A histidine in a surface loop is the landmark of this site on phosphohistidine phosphatase from Rhodobacterales. Around it lie a tryptophan, a proline and several basic side chains, which a 77-residue minibinder meets with its second and third helices and its tail.

Target sequence: MTRRLILMRHTKSSWDDPALPDRDRPLNTRGIRSARALGKWLAEKEYLPDIVLCSPAVRTRETLEGLKLGVVPVKYPNALYHASTGVILDTLHQHGAGKCVLMLTHNPGCADFADRIVTEPLKNDAFFDYPTGATLVVDLPVENWEDAVFHSGEVVDFVIPRELTD

Starting binder: SDRVTRRELERYERRLERALREADRRAFRNEVRRMRREVVETGRRARSDGARIALYAFFDKLEDYQERRGDRYYRDR

Modelled complex:
Amino acid sequence: MTRRLILMRHTKSSWDDPALPDRDRPLNTRGIRSARALGKWLAEKEYLPDIVLCSPAVRTRETLEGLKLGVVPVKYPNALYHASTGVILDTLHQHGAGKCVLMLTHNPGCADFADRIVTEPLKNDAFFDYPTGATLVVDLPVENWEDAVFHSGEVVDFVIPRELTD
Amino acid sequence: SDRVTRRELERYERRLERALREADRRAFRNEVRRMRREVVETGRRARSDGARIALYAFFDKLEDYQERRGDRYYRDR
């Protein structure tokens, strides 16, 4: 009856090597710690994805590794690398499966998608800014992923890593 | 197409440089939020994936980097 989306922006990345191509920038130490904390949070809340749709960038893959989700199918659509809001929705339509999808991608697409997919945005600066590691859990009132539309989601939960690593 | 996108990116870069010189922390954050809205719309109209990627990569890097510098979402006590 409903489909659950977990929309996560990658955690904090490293700026140590300015010559690295953007696609290859890894997480920094704090980002690795944040990813582990987010993984524990997902497990504690029982927010368990049936499939992961992850940008192929190093920082998004390393975020996923830190979540420690165990055995779960993962796809790496190239389109999720710096995806626009519309491409995020199209990716859900094309690749969404099961009852719960985790999508790992980048700003500004993450922030804009979060704002547009929900019926009522949270009145919270962190929701609008969608900092690294920001994670939205939203329920969509659809039976099939290809029927997902903007302005339809009910917010279930929202977290940023700072709330988890104090 | 690439020429137009490079021009737009240069305008965002100049706007950012101005904001860094002139704005206090709150004013700078508000400017980045406004710029994000414009960047999203510009990327939606981009004629190629390469153009969108360049623009969005710039903005993602900006926000990630600014968090490092003591933004309220990254900074702990």

Every structure and every shift in binding described here comes from computation, not experiment. Each design is compared with the parent sequence, meaning the best binder so far.

## Design 1

Predicted binding deteriorates after R36K+Y56E+D64E. The binder's Tyr56 lies against target His82, Ala83, Ser84 and Pro108; glutamate keeps only His82 of these, turning toward His10, His106 and Asn107 as the pose shifts. Binder Lys36 retains little of the arginine's contact, and Glu64 loses the salt bridge to target Lys12. Removing an aromatic ring may be part of the cost.

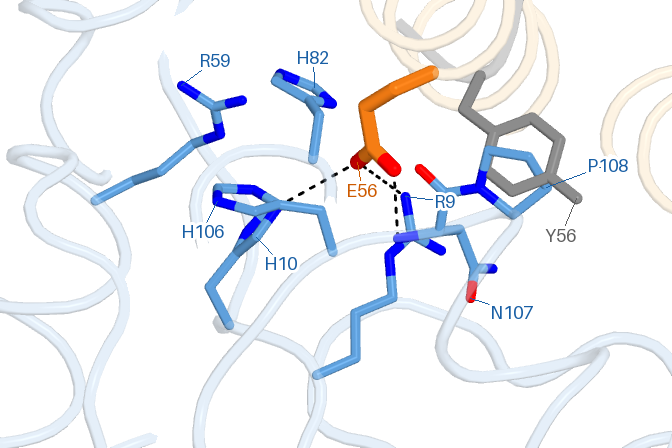
Y56E near target His82, Asn107 and Pro108, with the old side chain gray, the new one orange and target residues blue. Throughout, dashed lines are the polar contacts of just the one model drawn; the discussion ignores those that don't recur across predictions.

## Design 2

Against the parent sequence, A57T+D60Y+E67H+Y74V sharply lowers predicted affinity. No reliable pose emerges, so only the old contacts offer clues. The binder's Asp60 pairs with target Arg9 and Arg59, and its Glu67 with Arg9. Replacing both acids plausibly leaves this basic patch without partners.

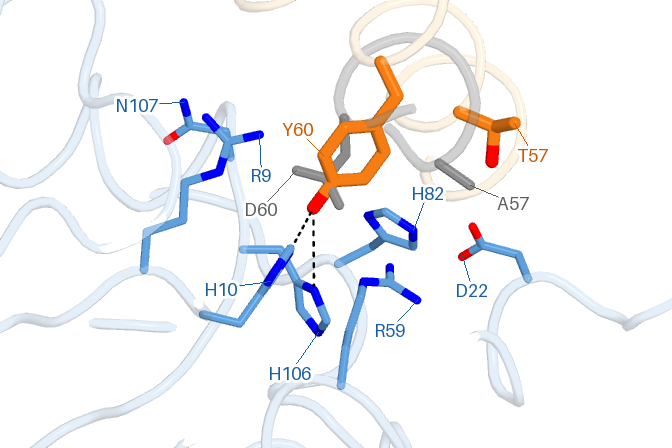
D60Y and A57T near target Arg9, Arg59 and His82.

## Design 3

The binder carrying R33N+R52V+D64A+E67F is predicted to underperform the parent sequence. Salt bridges disappear at binder positions 33, 64 and 67. Valine at 52 also gives up the arginine's hydrogen bond to the backbone of target His82, a bond its side chain cannot make. With so many polar contacts gone, no single cause stands out.

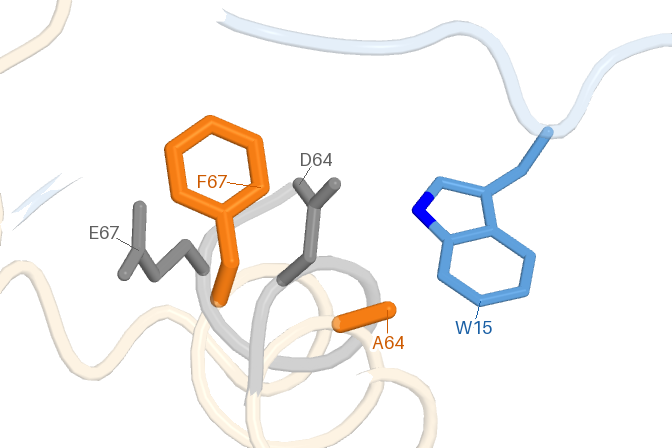
D64A and E67F beside target Trp15.

## Design 4

With R36E+F59Y+K61A+D64E, the binder is expected to hold the target about as well as the parent sequence. Binder position 36 loses its contacts and Arg33 its salt bridges, suggesting that this stretch of helix 2 is dispensable. In the shifted pose, the binder's Tyr59 adds target Asn107 to its Pro108 contact, Ala61 still touches Trp15, and Glu64 pairs with Lys12.

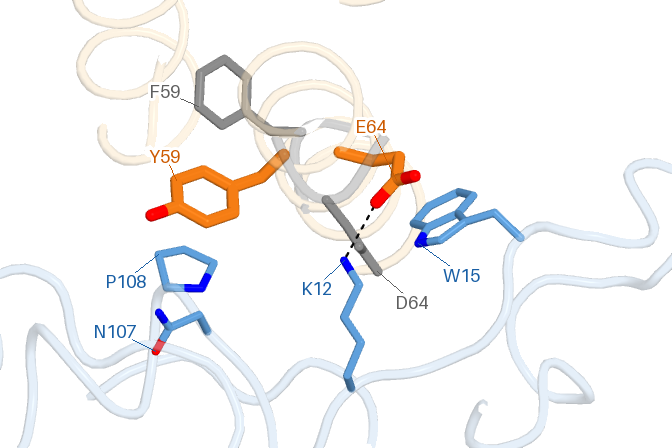
D64E and F59Y with target Lys12, Trp15, Asn107 and Pro108.

## Design 5

Modelled binding falls steeply after R36K+F59Y+E63R+E67D. Design 4 tolerated both Tyr59 and lost contacts at 36, so suspicion falls on the other two edits. The binder's Arg63 places a positive charge beside target Arg9, while the shorter Asp67 leaves Arg9 for Lys12. Repulsion probably replaces attraction.

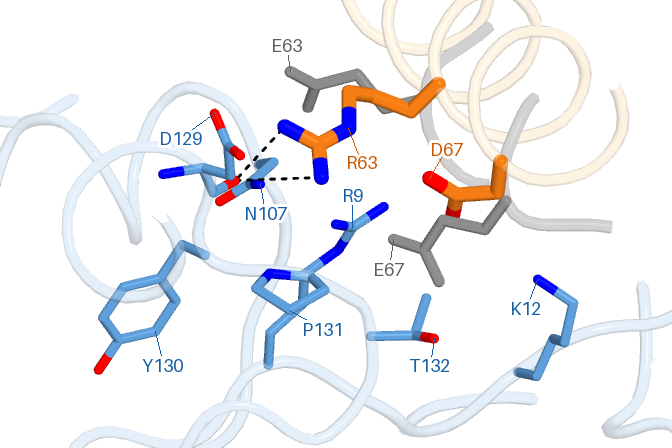
E63R and E67D near target Arg9, Lys12 and Asp129.

## Design 6

R36I+R52P+Y74L greatly reduces predicted affinity relative to the parent sequence. All three binder positions lose their hold on the target, and the pose moves. Proline cannot reproduce the hydrogen bond from binder Arg52 to target His82, and it may also distort helix 3.

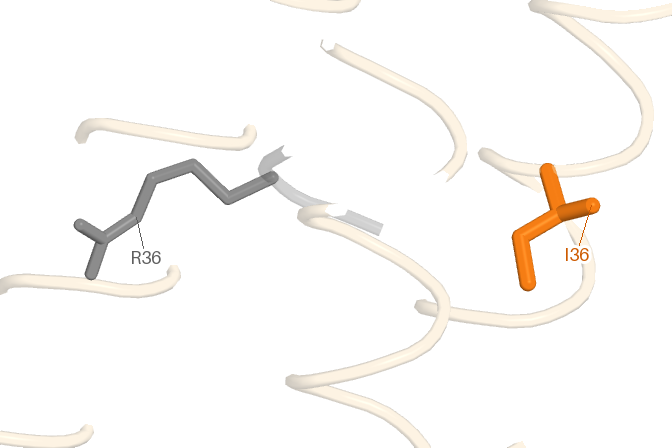
R36I, with no target residue close enough to draw.

## Design 7

Carrying R33W+E63L+D76N, the binder trails the parent sequence in predicted binding. Its Trp33 only grazes target Asp129, and its Asn76 lacks the aspartate's salt bridge to target Arg30. Binder Leu63 rests on target Asn107 but cannot hydrogen-bond as glutamate did, which may matter in such polar surroundings.

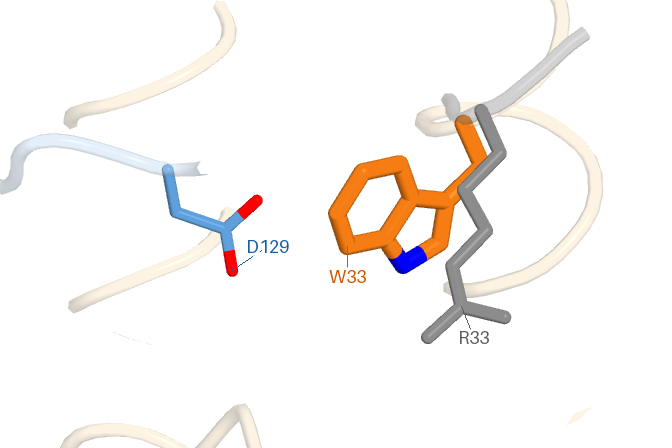
R33W beside target Asp129.

## Design 8

The binder bearing R37N+F59L+D60E+D76G is modelled to bind about as well as the parent sequence. Although the pose shifts, its Leu59 still covers target Pro108. Its Glu60 pairs with target Arg25 and Arg59, despite nearby Asp22, so either acid seems workable here. Binder position 37 makes no lasting contact either way, and the salt bridge lost at 76 appears expendable.

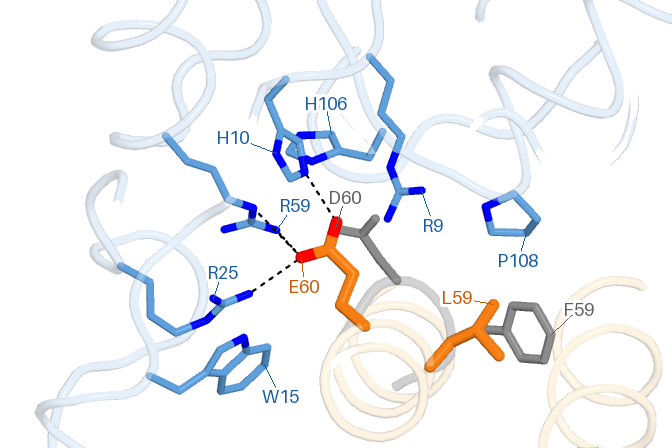
D60E and F59L with target Arg25, Arg59 and Pro108.

## Design 9

Predicted binding drops markedly after V40I+Y56R+Y65W, and no dependable pose is found. In the parent sequence, binder Val40 touches target Pro108 and Asp112, while Tyr65 has no stable contact. As in design 1, a charged residue replaces the ring at 56, hinting that the surface between target His82 and Pro108 prefers an aromatic partner.

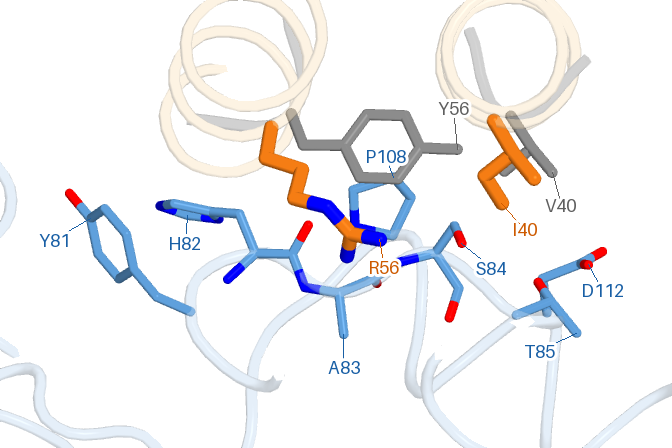
Y56R and V40I, overlaid on the earlier pose, near target His82, Pro108 and Asp112.

## Design 10

F59V+R68M+R75D keeps predicted affinity near baseline. The binder's Val59 still meets target Pro108, so a smaller hydrophobic side chain seems adequate. Both replaced arginines only brushed the target, and their replacements do no more.

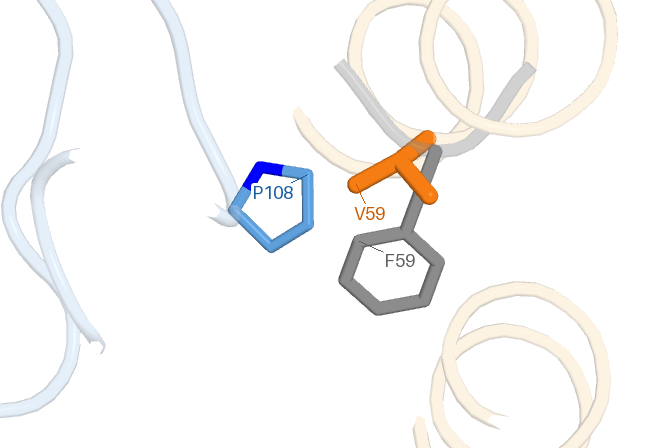
F59V against target Pro108.

## Design 11

The binder carrying Y56W+F59W+D64H outperforms the parent sequence in predicted binding. Its Trp56 spans target His82, Ser84 and Pro108, and its Trp59 covers Asn107 as well as Pro108. Binder His64 gives up the salt bridge to target Lys12 but stays against Trp15. Broader ring surfaces may explain the gain, though no edit is isolated. This becomes the parent sequence.

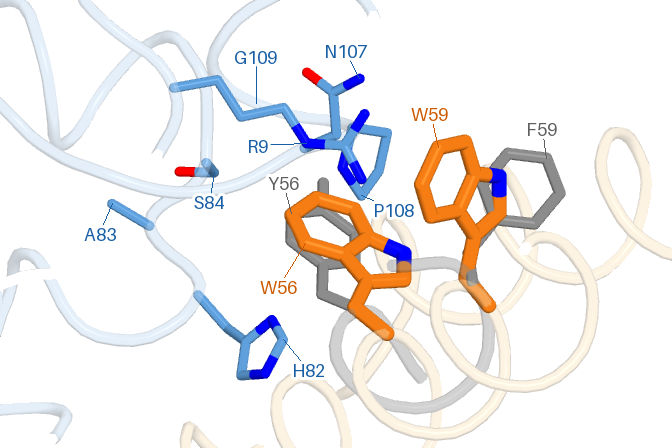
Y56W and F59W with target His82, Ser84, Asn107 and Pro108.

## Design 12

With I53V+W56Y+H64D, the binder is expected to hold the target less well than the new parent sequence. Its Asp64 regains target Lys12, but Tyr56 lacks the tryptophan's contact with Ser84. The smaller Val53 still touches target Tyr81 and His82. Packing may count for more than the restored salt bridge, and Trp59 does not by itself preserve the gain.

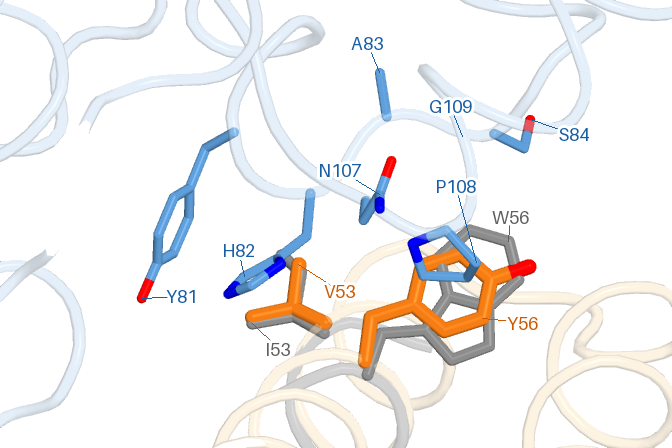
W56Y and I53V near target Tyr81, His82 and Pro108.

## Design 13

Computed binding weakens after E63D+R72Y+Y73F. In the current parent sequence, binder Glu63 pairs with target Arg9, and aspartate keeps that bridge. Tail positions 72 and 73 make no lasting contact before or after. The contacts do not explain this loss.

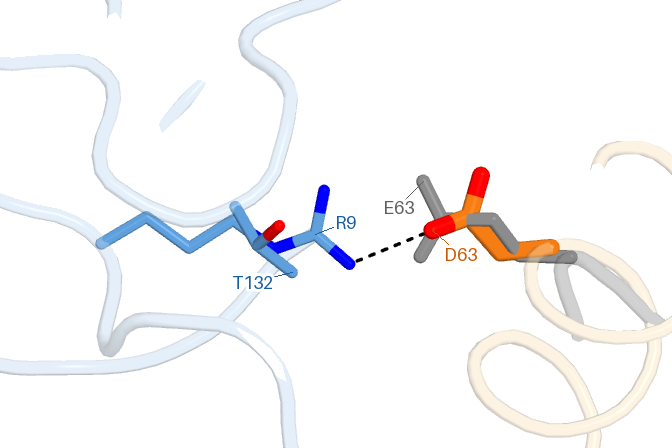
E63D with target Arg9 and Thr132.

## Design 14

R44N+I53L+H64E+Y74L lowers predicted affinity far below that of the parent sequence. The binder's Arg44 forms a salt bridge with target Asp112, which neutral asparagine loses, a plausible cost. Binder Leu53 keeps the isoleucine's partners, and position 74 stays disengaged. An acid at 64 again reaches target Lys12 without rescuing the design.

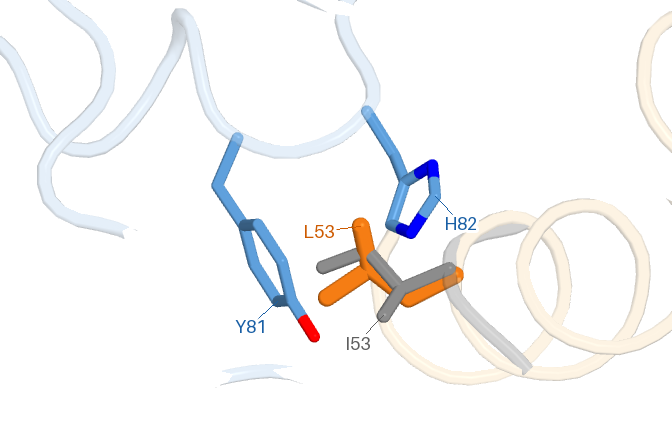
I53L against target Tyr81 and His82.

## Design 15

Carrying S1L+V40T+A57R+Y74D, the binder surpasses the parent sequence in predicted binding. Where its Ala57 touched target Asp22, the longer Arg57 reaches His82 too. A positive charge may suit that acidic neighbor, although no salt bridge is modelled. Binder Thr40 keeps target Pro108, and positions 1 and 74 make no firm contact. Arg57 is thus the likeliest contributor, and all four edits enter the parent sequence.

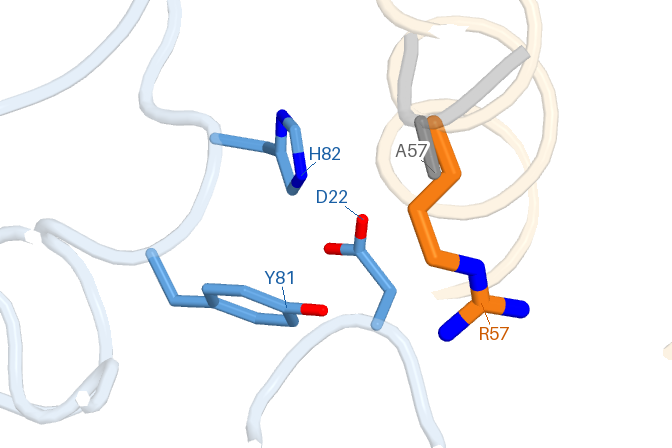
A57R with target Asp22, Tyr81 and His82.

## Design 16

The binder bearing R52H+E63V+H64W is predicted to bind far worse than the parent sequence, with no trustworthy pose. The edits remove binder Arg52, which hydrogen-bonds to target His82, and binder Glu63, which pairs with target Arg9. They also add bulk beside target Trp15. Any of these could be responsible.

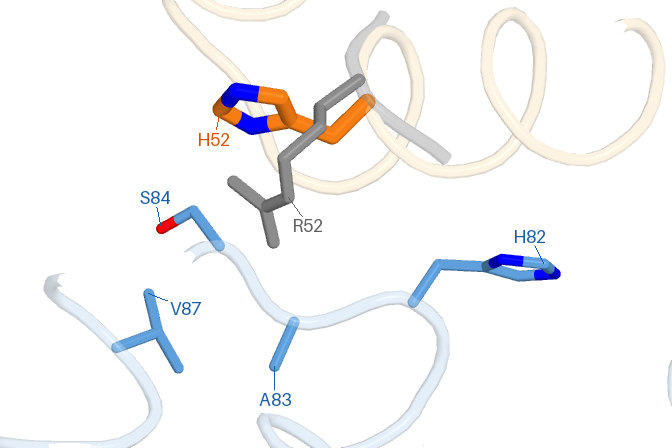
R52H, overlaid on the earlier pose, near target His82, Ser84 and Val87.

## Design 17

Predicted binding deteriorates greatly after R52E+I53V+K61E+D76N. Binder positions 53 and 61 keep their partners, and 76 has none. The binder's Glu52, however, loses the backbone bond to target His82 and scarcely reaches Ser84, which binder Trp56 also releases. Losing arginine's hydrogen-bond donor probably loosens this end of helix 3.

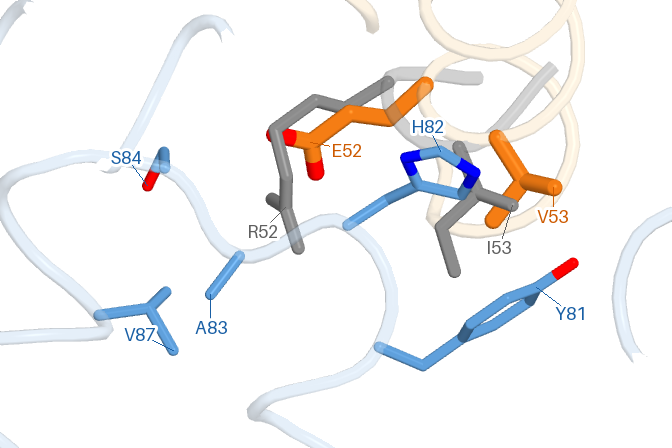
I53V and R52E near target Tyr81, His82 and Ser84.

## What the target wants

The best binder is design 15, which combines Y56W+F59W+D64H with S1L+V40T+A57R+Y74D. It has a confidently modelled interface and is predicted to bind far better than the starting binder.

Final binder: LDRVTRRELERYERRLERALREADRRAFRNEVRRMRREVTETGRRARSDGARIALWRFWDKLEHYQERRGDRYDRDR

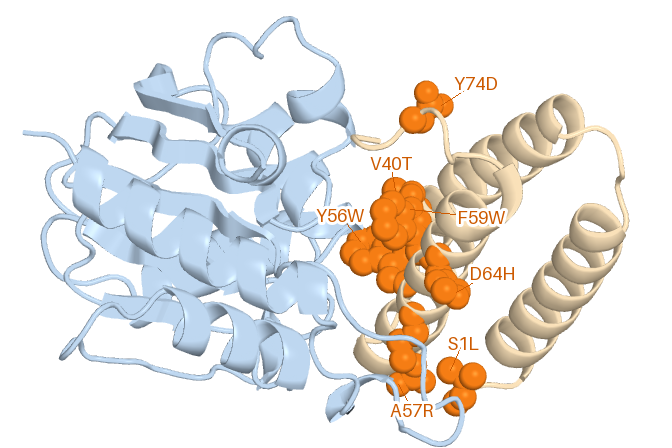
The final complex, with the target pale blue, the binder pale orange and side chains that differ from the start as orange spheres.

The predictions favor an interface carried by helix 3, though each preference is inferred from combined edits. Around target His82, they favor binder Arg52 for the backbone hydrogen bond, Ile53 for packing, Trp56 to span across to Pro108, and Arg57 to reach Asp22. Binder position 59 accepts several hydrophobic side chains against target Pro108, with tryptophan in the best design. Beside target Trp15, the best design uses His64 rather than an acid.

The target's basic patch favors acids on the binder: Asp60 or Glu60 for Arg25 and Arg59, Glu63 for Arg9, and Glu67 for Lys12. On helix 2, binder Arg44 complements target Asp112, while the early contacts of Arg33, Arg36 and the tail appear dispensable. The predictions argue against replacing the binder's Arg52, putting a charged residue at 56, or removing or reversing the negative charges that face the basic patch.